The target was an outer membrane protein beta-barrel domain-containing protein from Kingella: MKKMILAAILATVSAVSMAEGTNGHFTGFGVGAELGATDWSDGGRTVADVNAVGSYGFAFPGTELVGQADVKYNFGNGRVYSDNGVSIKARNTFSVGYAQGYRVTPNIMPYAKVSYVSTDLKASSGGLFGSSRVHGVGVGVGAKMAVDSNVELGAEYQHARLSNSDFDGHLKTNSFNVGAAIRF

The starting design was a 67-residue minibinder: SDELKEMIKENPGEFIALFQTAGPNMPPEILQFAYDYYAAQEDDLDEQEEDFLDALEDLLEEKEEQQ

Modelled complex:
């Protein structure tokens, strides 16, 4: 995992180095928010997402390609499992991602995305508590639409596969989020 | 939320198609990062994840042929 995270960071830095500043929609520093839902597979529940998002977008010279690196923090603390006296909550979810988009028009940009995702799982049963952090890779697609010179809307679907390196188990999520961002 | 679960389960081909349409220009190191993660767990992947792994492999092969 650490080598893969380092490789992703190096790839993002390389992509930014190939880009030439900001030009047009979806570029520059951005802050935004998202609302949506995450479905936790294998008997889990669907929980609400409320994300704060920071991002940076950059254009590639002579093309309509735009890269966006982002970080997201989910304020949602949803119960993902509750049965047989066991309750599990997902908390403090964050992600770091890179989206590769193409402006099919000046105002519309479909994209593909790869993310590192990390979530704290807190279990409780009969007054006992324990927590463990799971992490992994999410893959997603989405589209963004510019609705003003510096305001964009977006929708994103993500599948993520999460685990803890100390355990053989894994968890899967499917998320759908819509949101808005302001670019500077 | 039940509608979201059904929509996600019933449209795996659309996810793959969208990813392959938008993904060819993704840096190969990022494609490789995702590929390595999922390929290491190939025996435990579900059908959607296997299709995605195949899509990643196709994108990586396409980039190697362009080199």
């Amino acid at each position: 995992m650490k080598k893969m995270i380092l490789a992703a960071i190096l790839a993002t830095v390389s992509a930014v180095s190939m880009a030439e500043g900001t030009n047009g929609h979806f570029t520059g520093f951005g802050v935004g928010a998202e609302l949506g839902a995450t479905d936790w597979s294998d008997g889990g529940r669907t929980v609400a997402d409320v994300n704060a998002v920071g991002s940076y977008g950059f254009a590639f010279p002579g093309t309509e390609l735009v890269g966006q690196a982002d970080v997201k923090y989910n304020f949602g603390n949803g119960r993902v499992y509750s049965d047989n006296g066991v309750s599990i909550k997902a908390r403090n979810t964050f992600s770091v991602g890179y989206a590769q988009g193409y402006r099919v028009t000046p105002n519309i940009m479909p994209y593909a995305k790869v993310s590192y995702v990390s979530t704290d799982l807190k279990a409780s049963s009969g007054g006992l508590f324990g927590s463990s952090r799971v992490h992994g890779v999410g893959v997603g697609v989405g589209a963004k639409m510019a609705v003003d010179s510096n305001v964009e809307l977006g929708a994103e679907y993500q599948h993520a596969r999460l685990s803890n390196s100390d355990f053989d188990g894994h968890l899967k999520t499917n998320s759908f989020n819509v949101g808005a961002a302001i670019r500077f | 939320s039940d509608e979201l679960k059904e929509m996600i389960k019933e449209n795996p081909g659309e996810f793959i198609a969208l990813f392959q349409t938008a993904g060819p220009n993704m840096p190969p190191e990022i494609l490789q990062f995702a590929y390595d993660y999922y390929a290491a767990q190939e025996d435990d992947l579900d059908e959607q994840e296997e299709d995605f792994l195949d899509a990643l492999e196709d994108l990586l092969e396409e980039k190697e042929e362009q080199q």

The binder's three helices lay against the target's strands. One part of this site was largely hydrophobic, including Ala112, Val114, Val137, Val139 and Val141. Beside it was a polar cluster of His159, Arg161, His170 and Lys172, and the target's N-terminal helix ran along the edge.

Nobody measured binding here; every structure and outcome came from a prediction model. Each design was made from the best one so far, called the baseline.

## Design 1: positions 27 and 49

Carrying p.Pro27Gly and p.Glu49Arg, the binder was predicted to attach far less firmly, and no reliable pose emerged. Its loop residue Pro27 had rested on the target's Tyr98, while Glu49, in helix 3, hydrogen-bonded to His159 and formed a salt bridge with Arg161. Glycine may have loosened the loop, and arginine may have repelled Arg161 and Lys172. Either could have been responsible.

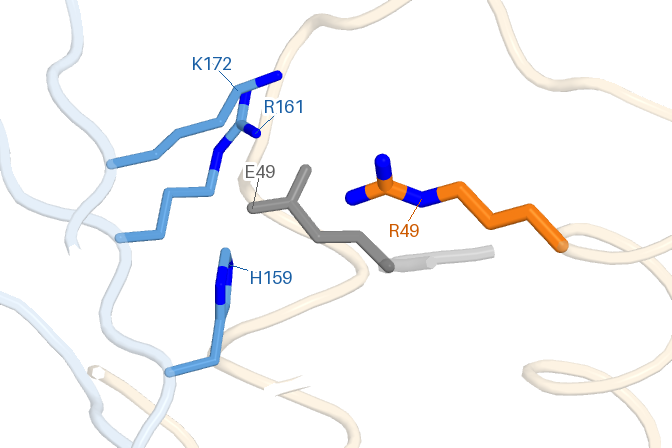
The p.Glu49Arg change overlaid on the baseline pose, with the old side chain gray, the new one orange, and target residues His159, Arg161 and Lys172 blue. Here and below, any dashes link polar atoms that lie close in one sampled model; the text goes by what most predictions agree on, which may be fewer bonds.

## Design 2: position 22

For the p.Ala22Gln variant, predicted affinity declined sharply. Ala22, in the binder's first helix, had nestled against the target's Tyr111 and Ala112. Glutamine is longer and more polar, so it may have been awkward to accommodate in this sequence, but without a trustworthy pose the cause stayed unclear.

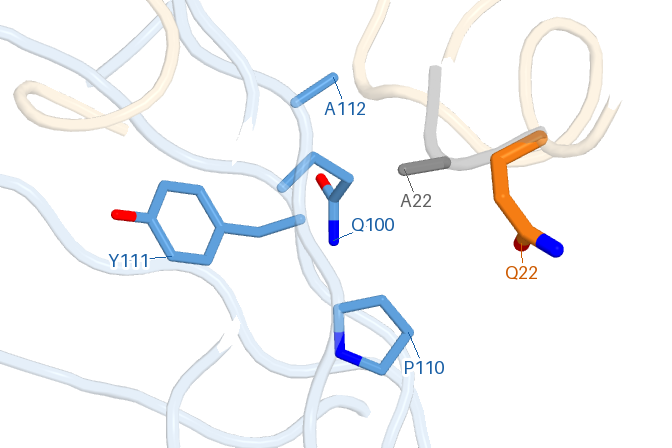
The p.Ala22Gln change overlaid on the baseline pose, near target residues Gln100, Pro110, Tyr111 and Ala112.

## Design 3: positions 25 and 49

Computed against the baseline, p.Asn25Phe with p.Glu49Ser was strongly negative for binding, leaving the binder's placement uncertain. Asn25, in helix 1, had touched the target's Leu65 and Gln100, and phenylalanine added considerable bulk there. Serine lacked the charge and reach that Glu49 had offered Arg161. The two effects could not be separated.

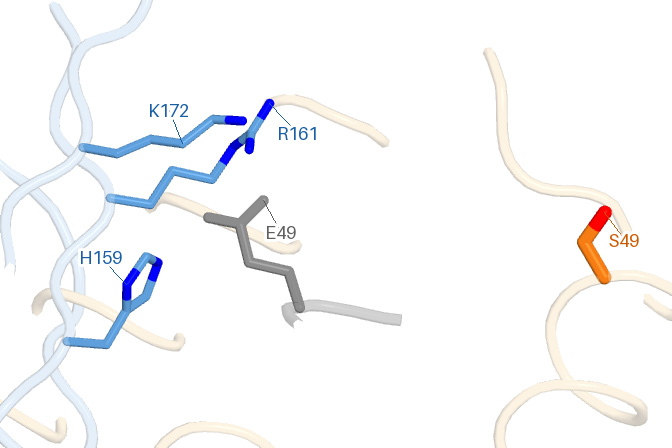
The p.Glu49Ser change overlaid on the baseline pose, near target residues His159, Arg161 and Lys172.

## Design 4: position 38

With p.Tyr38Asn, modelled binding deteriorated badly and no dependable pose remained. Tyr38, in helix 2, had hydrogen-bonded to the backbone of the target's Val137 and leaned on Val137, His159 and Arg161. Asparagine can form hydrogen bonds too, but was probably too short to fill the same space.

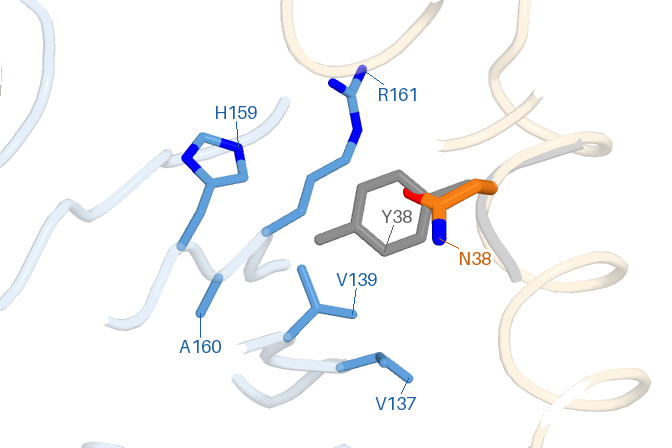
The p.Tyr38Asn change beside target residues Val137, Val139, His159, Ala160 and Arg161.

## Design 5: positions 48 and 50

Going by the prediction, the variant with p.Gln48Phe and p.Glu50Lys had higher affinity than the baseline. In helix 3, Gln48 had hydrogen-bonded to the target's Tyr157, whereas Phe48 lay against His159, a plausible partner for an aromatic ring. Position 50 made no lasting contact with either side chain, and the binder's Gln41 stopped packing against Arg161.

The ring contact was the more visible explanation, though neither change was tested alone. Both entered the baseline.

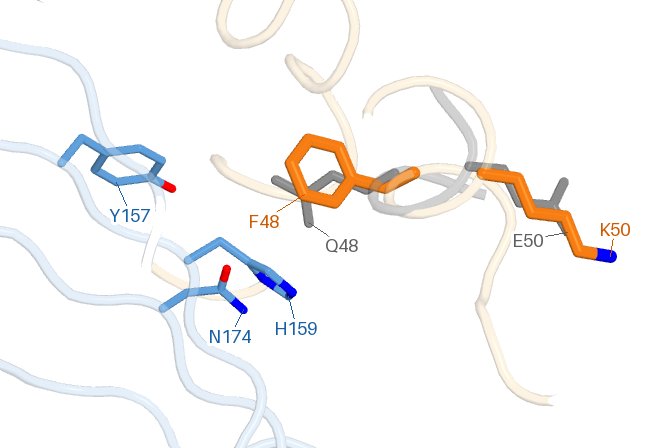
The p.Gln48Phe and p.Glu50Lys design, with target residues Tyr157, His159 and Asn174.

## Design 6: position 38

Carrying p.Tyr38Phe, the binder was expected to hold on far more weakly, and the model could not place it with confidence. The change kept the ring that had touched the target's Val137 and Arg161 and removed only the hydroxyl, the group able to bond with the Val137 backbone. Together with Design 4, this suggested that the position needed both tyrosine's size and its polar tip.

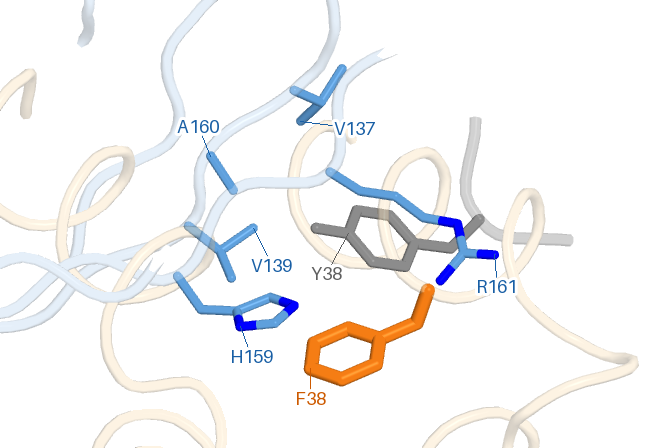
The p.Tyr38Phe change overlaid on the baseline pose, near target residues Val137, Val139, His159, Ala160 and Arg161.

## Design 7: positions 11 and 22

For the variant with p.Asn11Arg and p.Ala22Gln, computed affinity fell steeply, with no convincing pose. The binder's Asn11, in helix 1, had no regular target partner, while Ala22 still sat against Tyr111 and Ala112. The result resembled that of glutamine alone and said little about the arginine.

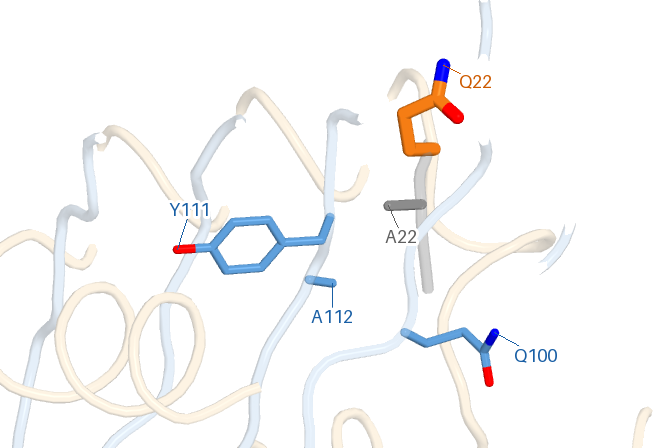
The p.Ala22Gln change overlaid on the baseline pose, near target residues Gln100, Tyr111 and Ala112.

## Design 8: positions 26 and 38

The computed outcome of p.Met26Asp plus p.Tyr38Phe was heavily unfavorable for binding, and the pose was unresolved. From the loop after helix 1, Met26 had spread across the target's Tyr98, Gln100, Ala112, Lys113 and Val114. A short, charged aspartate would probably cover that patch poorly, but removing the Tyr38 hydroxyl had already caused a large drop by itself.

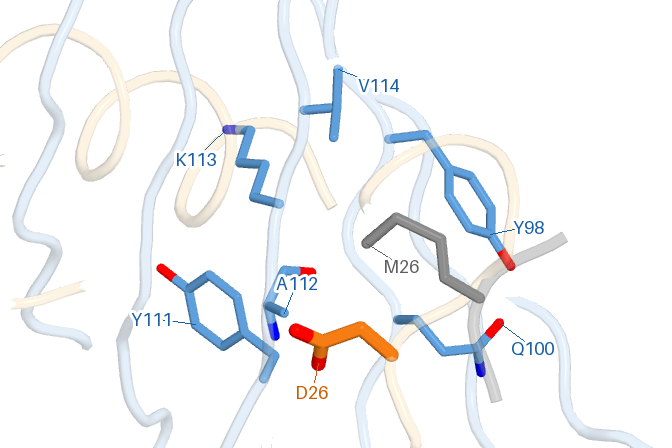
The p.Met26Asp change overlaid on the baseline pose, near target residues Tyr98, Gln100, Tyr111, Ala112, Lys113 and Val114.

## Design 9: positions 6 and 14

With p.Glu6Lys and p.Glu14Asp, predicted binding held about steady. Neither helix 1 position consistently touched the target before or after, which may be why reversing one charge and shortening another side chain mattered so little. The baseline stayed as it was.

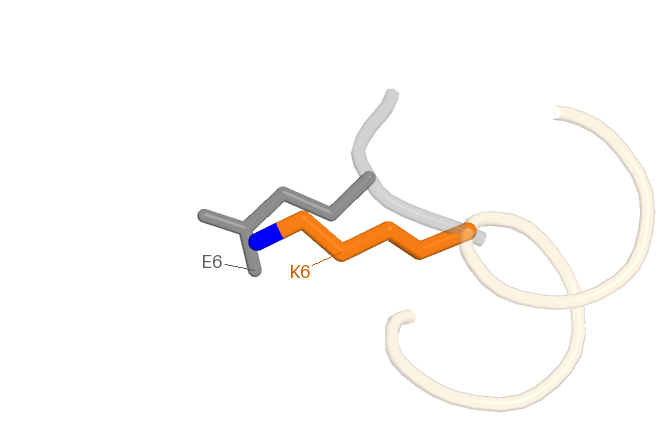
The p.Glu6Lys change, with no target residue close enough to draw.

## Design 10: positions 37 and 45

The affinity of the variant with p.Tyr37Phe and p.Leu45Tyr appeared lower in the model. In helix 2, Phe37 kept tyrosine's contacts with the target's Gly136, Val137 and Arg161 but lost its hydrogen bond to the Arg161 backbone. In the next loop, Leu45 had pressed against Arg161, whereas Tyr45 only grazed Arg161 and Lys172.

The binder's Asp44 also lost its salt bridge and backbone hydrogen bond to Arg161. Gains elsewhere, including a salt bridge from Glu49 to the target's Lys172, apparently did not make up for the looser grip on Arg161.

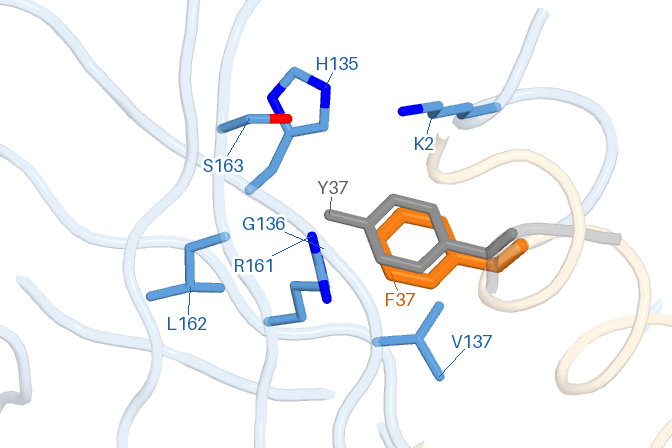
The p.Tyr37Phe change among target residues including Gly136, Val137 and Arg161.

## Design 11: position 12

Carrying p.Pro12Asp, the binder was predicted to attach more firmly, and this became the baseline. Neither side chain at this helix 1 position kept contact with the target. Elsewhere, the binder's Gln41 settled back against Arg161, and Tyr38 lost its hydrogen bond to Val137, so that bond alone could not account for tyrosine's value. The contacts offered no clear reason for the gain, though replacing a rigid proline may have altered the helix.

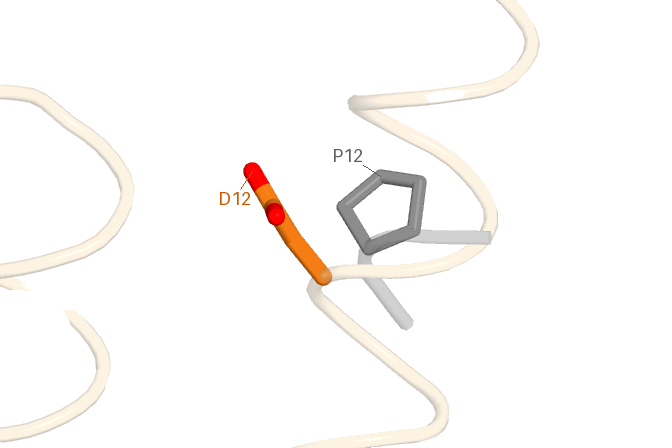
The p.Pro12Asp change, with no target residue within drawing distance.

## Design 12: positions 38 and 49

For the variant with p.Tyr38Phe and p.Glu49Lys, expected affinity dropped greatly, and no credible pose was found. The binder's Tyr38 had still rested on the target's Val137, and Glu49 had still bonded to His159 and Arg161. Lysine put a positive charge beside Arg161, a likely clash, but its effect was obscured by the phenylalanine, which had been damaging alone.

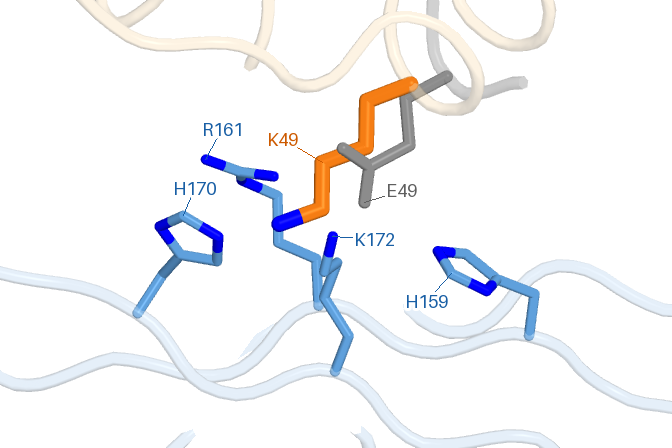
The p.Glu49Lys change overlaid on the baseline pose, near target residues His159, Arg161, His170 and Lys172.

## Design 13: positions 15 and 33

Set against the baseline, p.Phe15His with p.Phe33Tyr was computed to be very detrimental to binding, with no well-defined pose. Phe15, in helix 1, had covered the target's Val139, Gly140, Val141 and Tyr157. Phe33, in helix 2, had met Met4, Ile5 and Val137. Both replacements brought polar atoms into greasy surroundings, so either or both may have been costly.

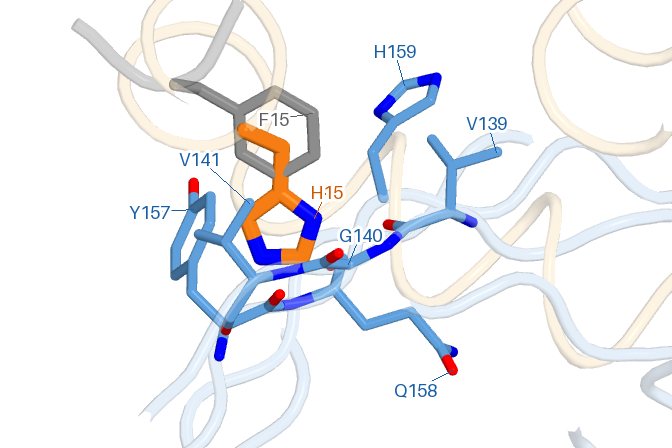
The p.Phe15His change overlaid on the baseline pose, near target residues including Val139, Gly140, Val141 and Tyr157.

## Design 14: position 22

With p.Ala22Gln on the updated baseline, predicted binding deteriorated severely, and the pose again became unreliable. The binder's Ala22 had by then been touching just Ala112 on the target. The changes adopted at positions 12, 48 and 50 had evidently not made glutamine easier to accept.

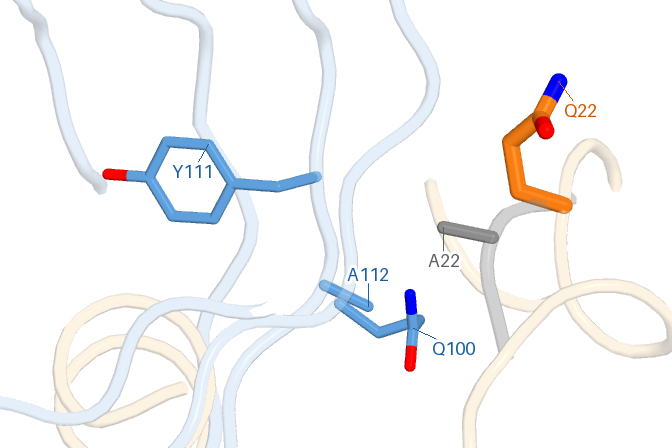
The p.Ala22Gln change overlaid on the baseline pose, beside target residues Gln100, Tyr111 and Ala112.

## Design 15: positions 21 and 22

According to the model, the variant with p.Thr21Gln and p.Ala22Gln had higher affinity than the baseline, and both changes were kept. Where Ala22 had touched the target's Ala112, Gln22 reached Gly101 and Tyr111 as well. Position 21 had no persistent target contact as either threonine or glutamine.

Only p.Thr21Gln separated this design from Design 14, so it made the difference when Gln22 was present. Exchanging a beta-branched threonine for a more helix-friendly residue may have helped Gln22 settle, but the contacts did not show how, and p.Thr21Gln was never tried alone.

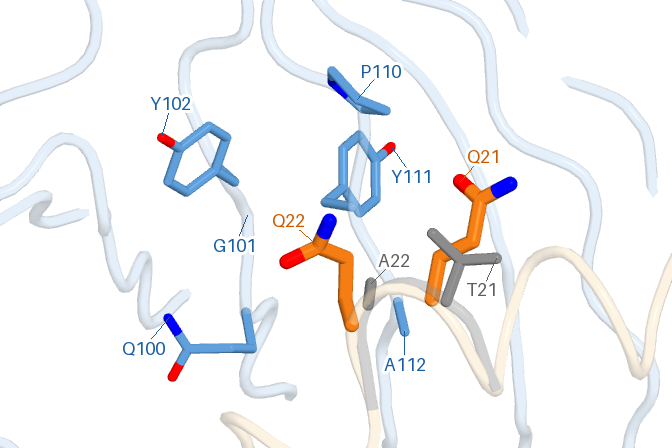
The p.Thr21Gln and p.Ala22Gln changes, with target residues including Gly101, Tyr111 and Ala112.

## Design 16: position 29

Carrying p.Glu29Met, the binder was predicted to attach about as firmly as before. In helix 2, Glu29 had only brushed Ala8 of the target's N-terminal helix, and the hydrophobic methionine made fuller contact. Meanwhile, the binder's Met26 lost touch with Lys113 and Val114, perhaps cancelling the benefit. The change was not kept.

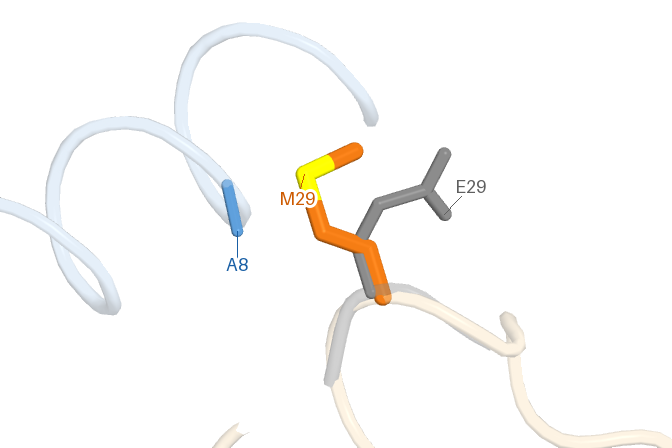
The p.Glu29Met change beside the target's Ala8.

## Design 17: position 37

For the p.Tyr37Asn variant, modelled affinity declined, and the baseline stood. Tyr37 had touched the target's Met1, Gly136, Val137 and Arg161, but the shorter asparagine reached only Val137. The binder's Pro27 also left Thr12, although Tyr38 gained contact with Arg161. As in Design 10, both the bond from position 37 to the Arg161 backbone and the one from Asp44's backbone to Arg161 disappeared, suggesting that tyrosine helped organize this corner.

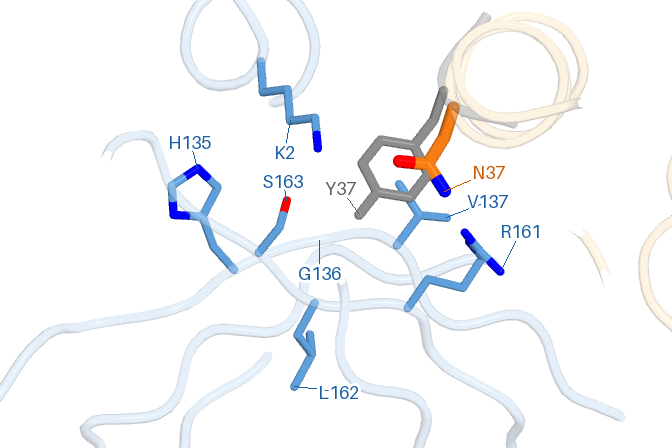
The p.Tyr37Asn change among target residues including Gly136, Val137 and Arg161.

## The overall best design

Design 15 came out on top, with a confidently modelled interface and far better predicted binding than the start. It carried p.Pro12Asp, p.Thr21Gln, p.Ala22Gln, p.Gln48Phe and p.Glu50Lys.

Its sequence was: SDELKEMIKENDGEFIALFQQQGPNMPPEILQFAYDYYAAQEDDLDEFEKDFLDALEDLLEEKEEQQ

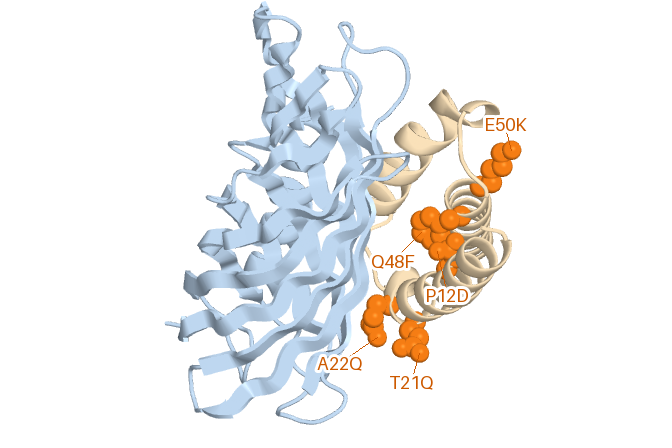
The whole final complex, with the target pale blue, the binder pale orange, and side chains that differ from the start as orange spheres.

## What this target wanted

The predictions favored nonpolar cover for the target's hydrophobic strands, supplied by the binder's Phe15, Leu18, Phe19, Met26, Ile30, Phe33 and Phe52. Designs with more polar residues at 15 and 33, or at 26, fared badly, although none isolated a single position.

Around the target's His159, Arg161 and Lys172, the favored arrangement had acidic side chains at binder positions 44, 46 and 49, leucine at 45, and phenylalanine at 48, adopted alongside Lys50. Every design that replaced Glu49 fell sharply, though always with a second change present. The firmest evidence was for tyrosine at 38, followed by tyrosine at 37, both lying against the target's Val137.

Positions without direct contacts mattered too: the model preferred aspartate to proline at 12, and accepted glutamine at 22 only with glutamine at 21. The predictions argued against shrinking either tyrosine or removing its hydroxyl, adding Gln22 alone, and, more tentatively, pointing a positive charge at Arg161 or polar groups at the hydrophobic patch.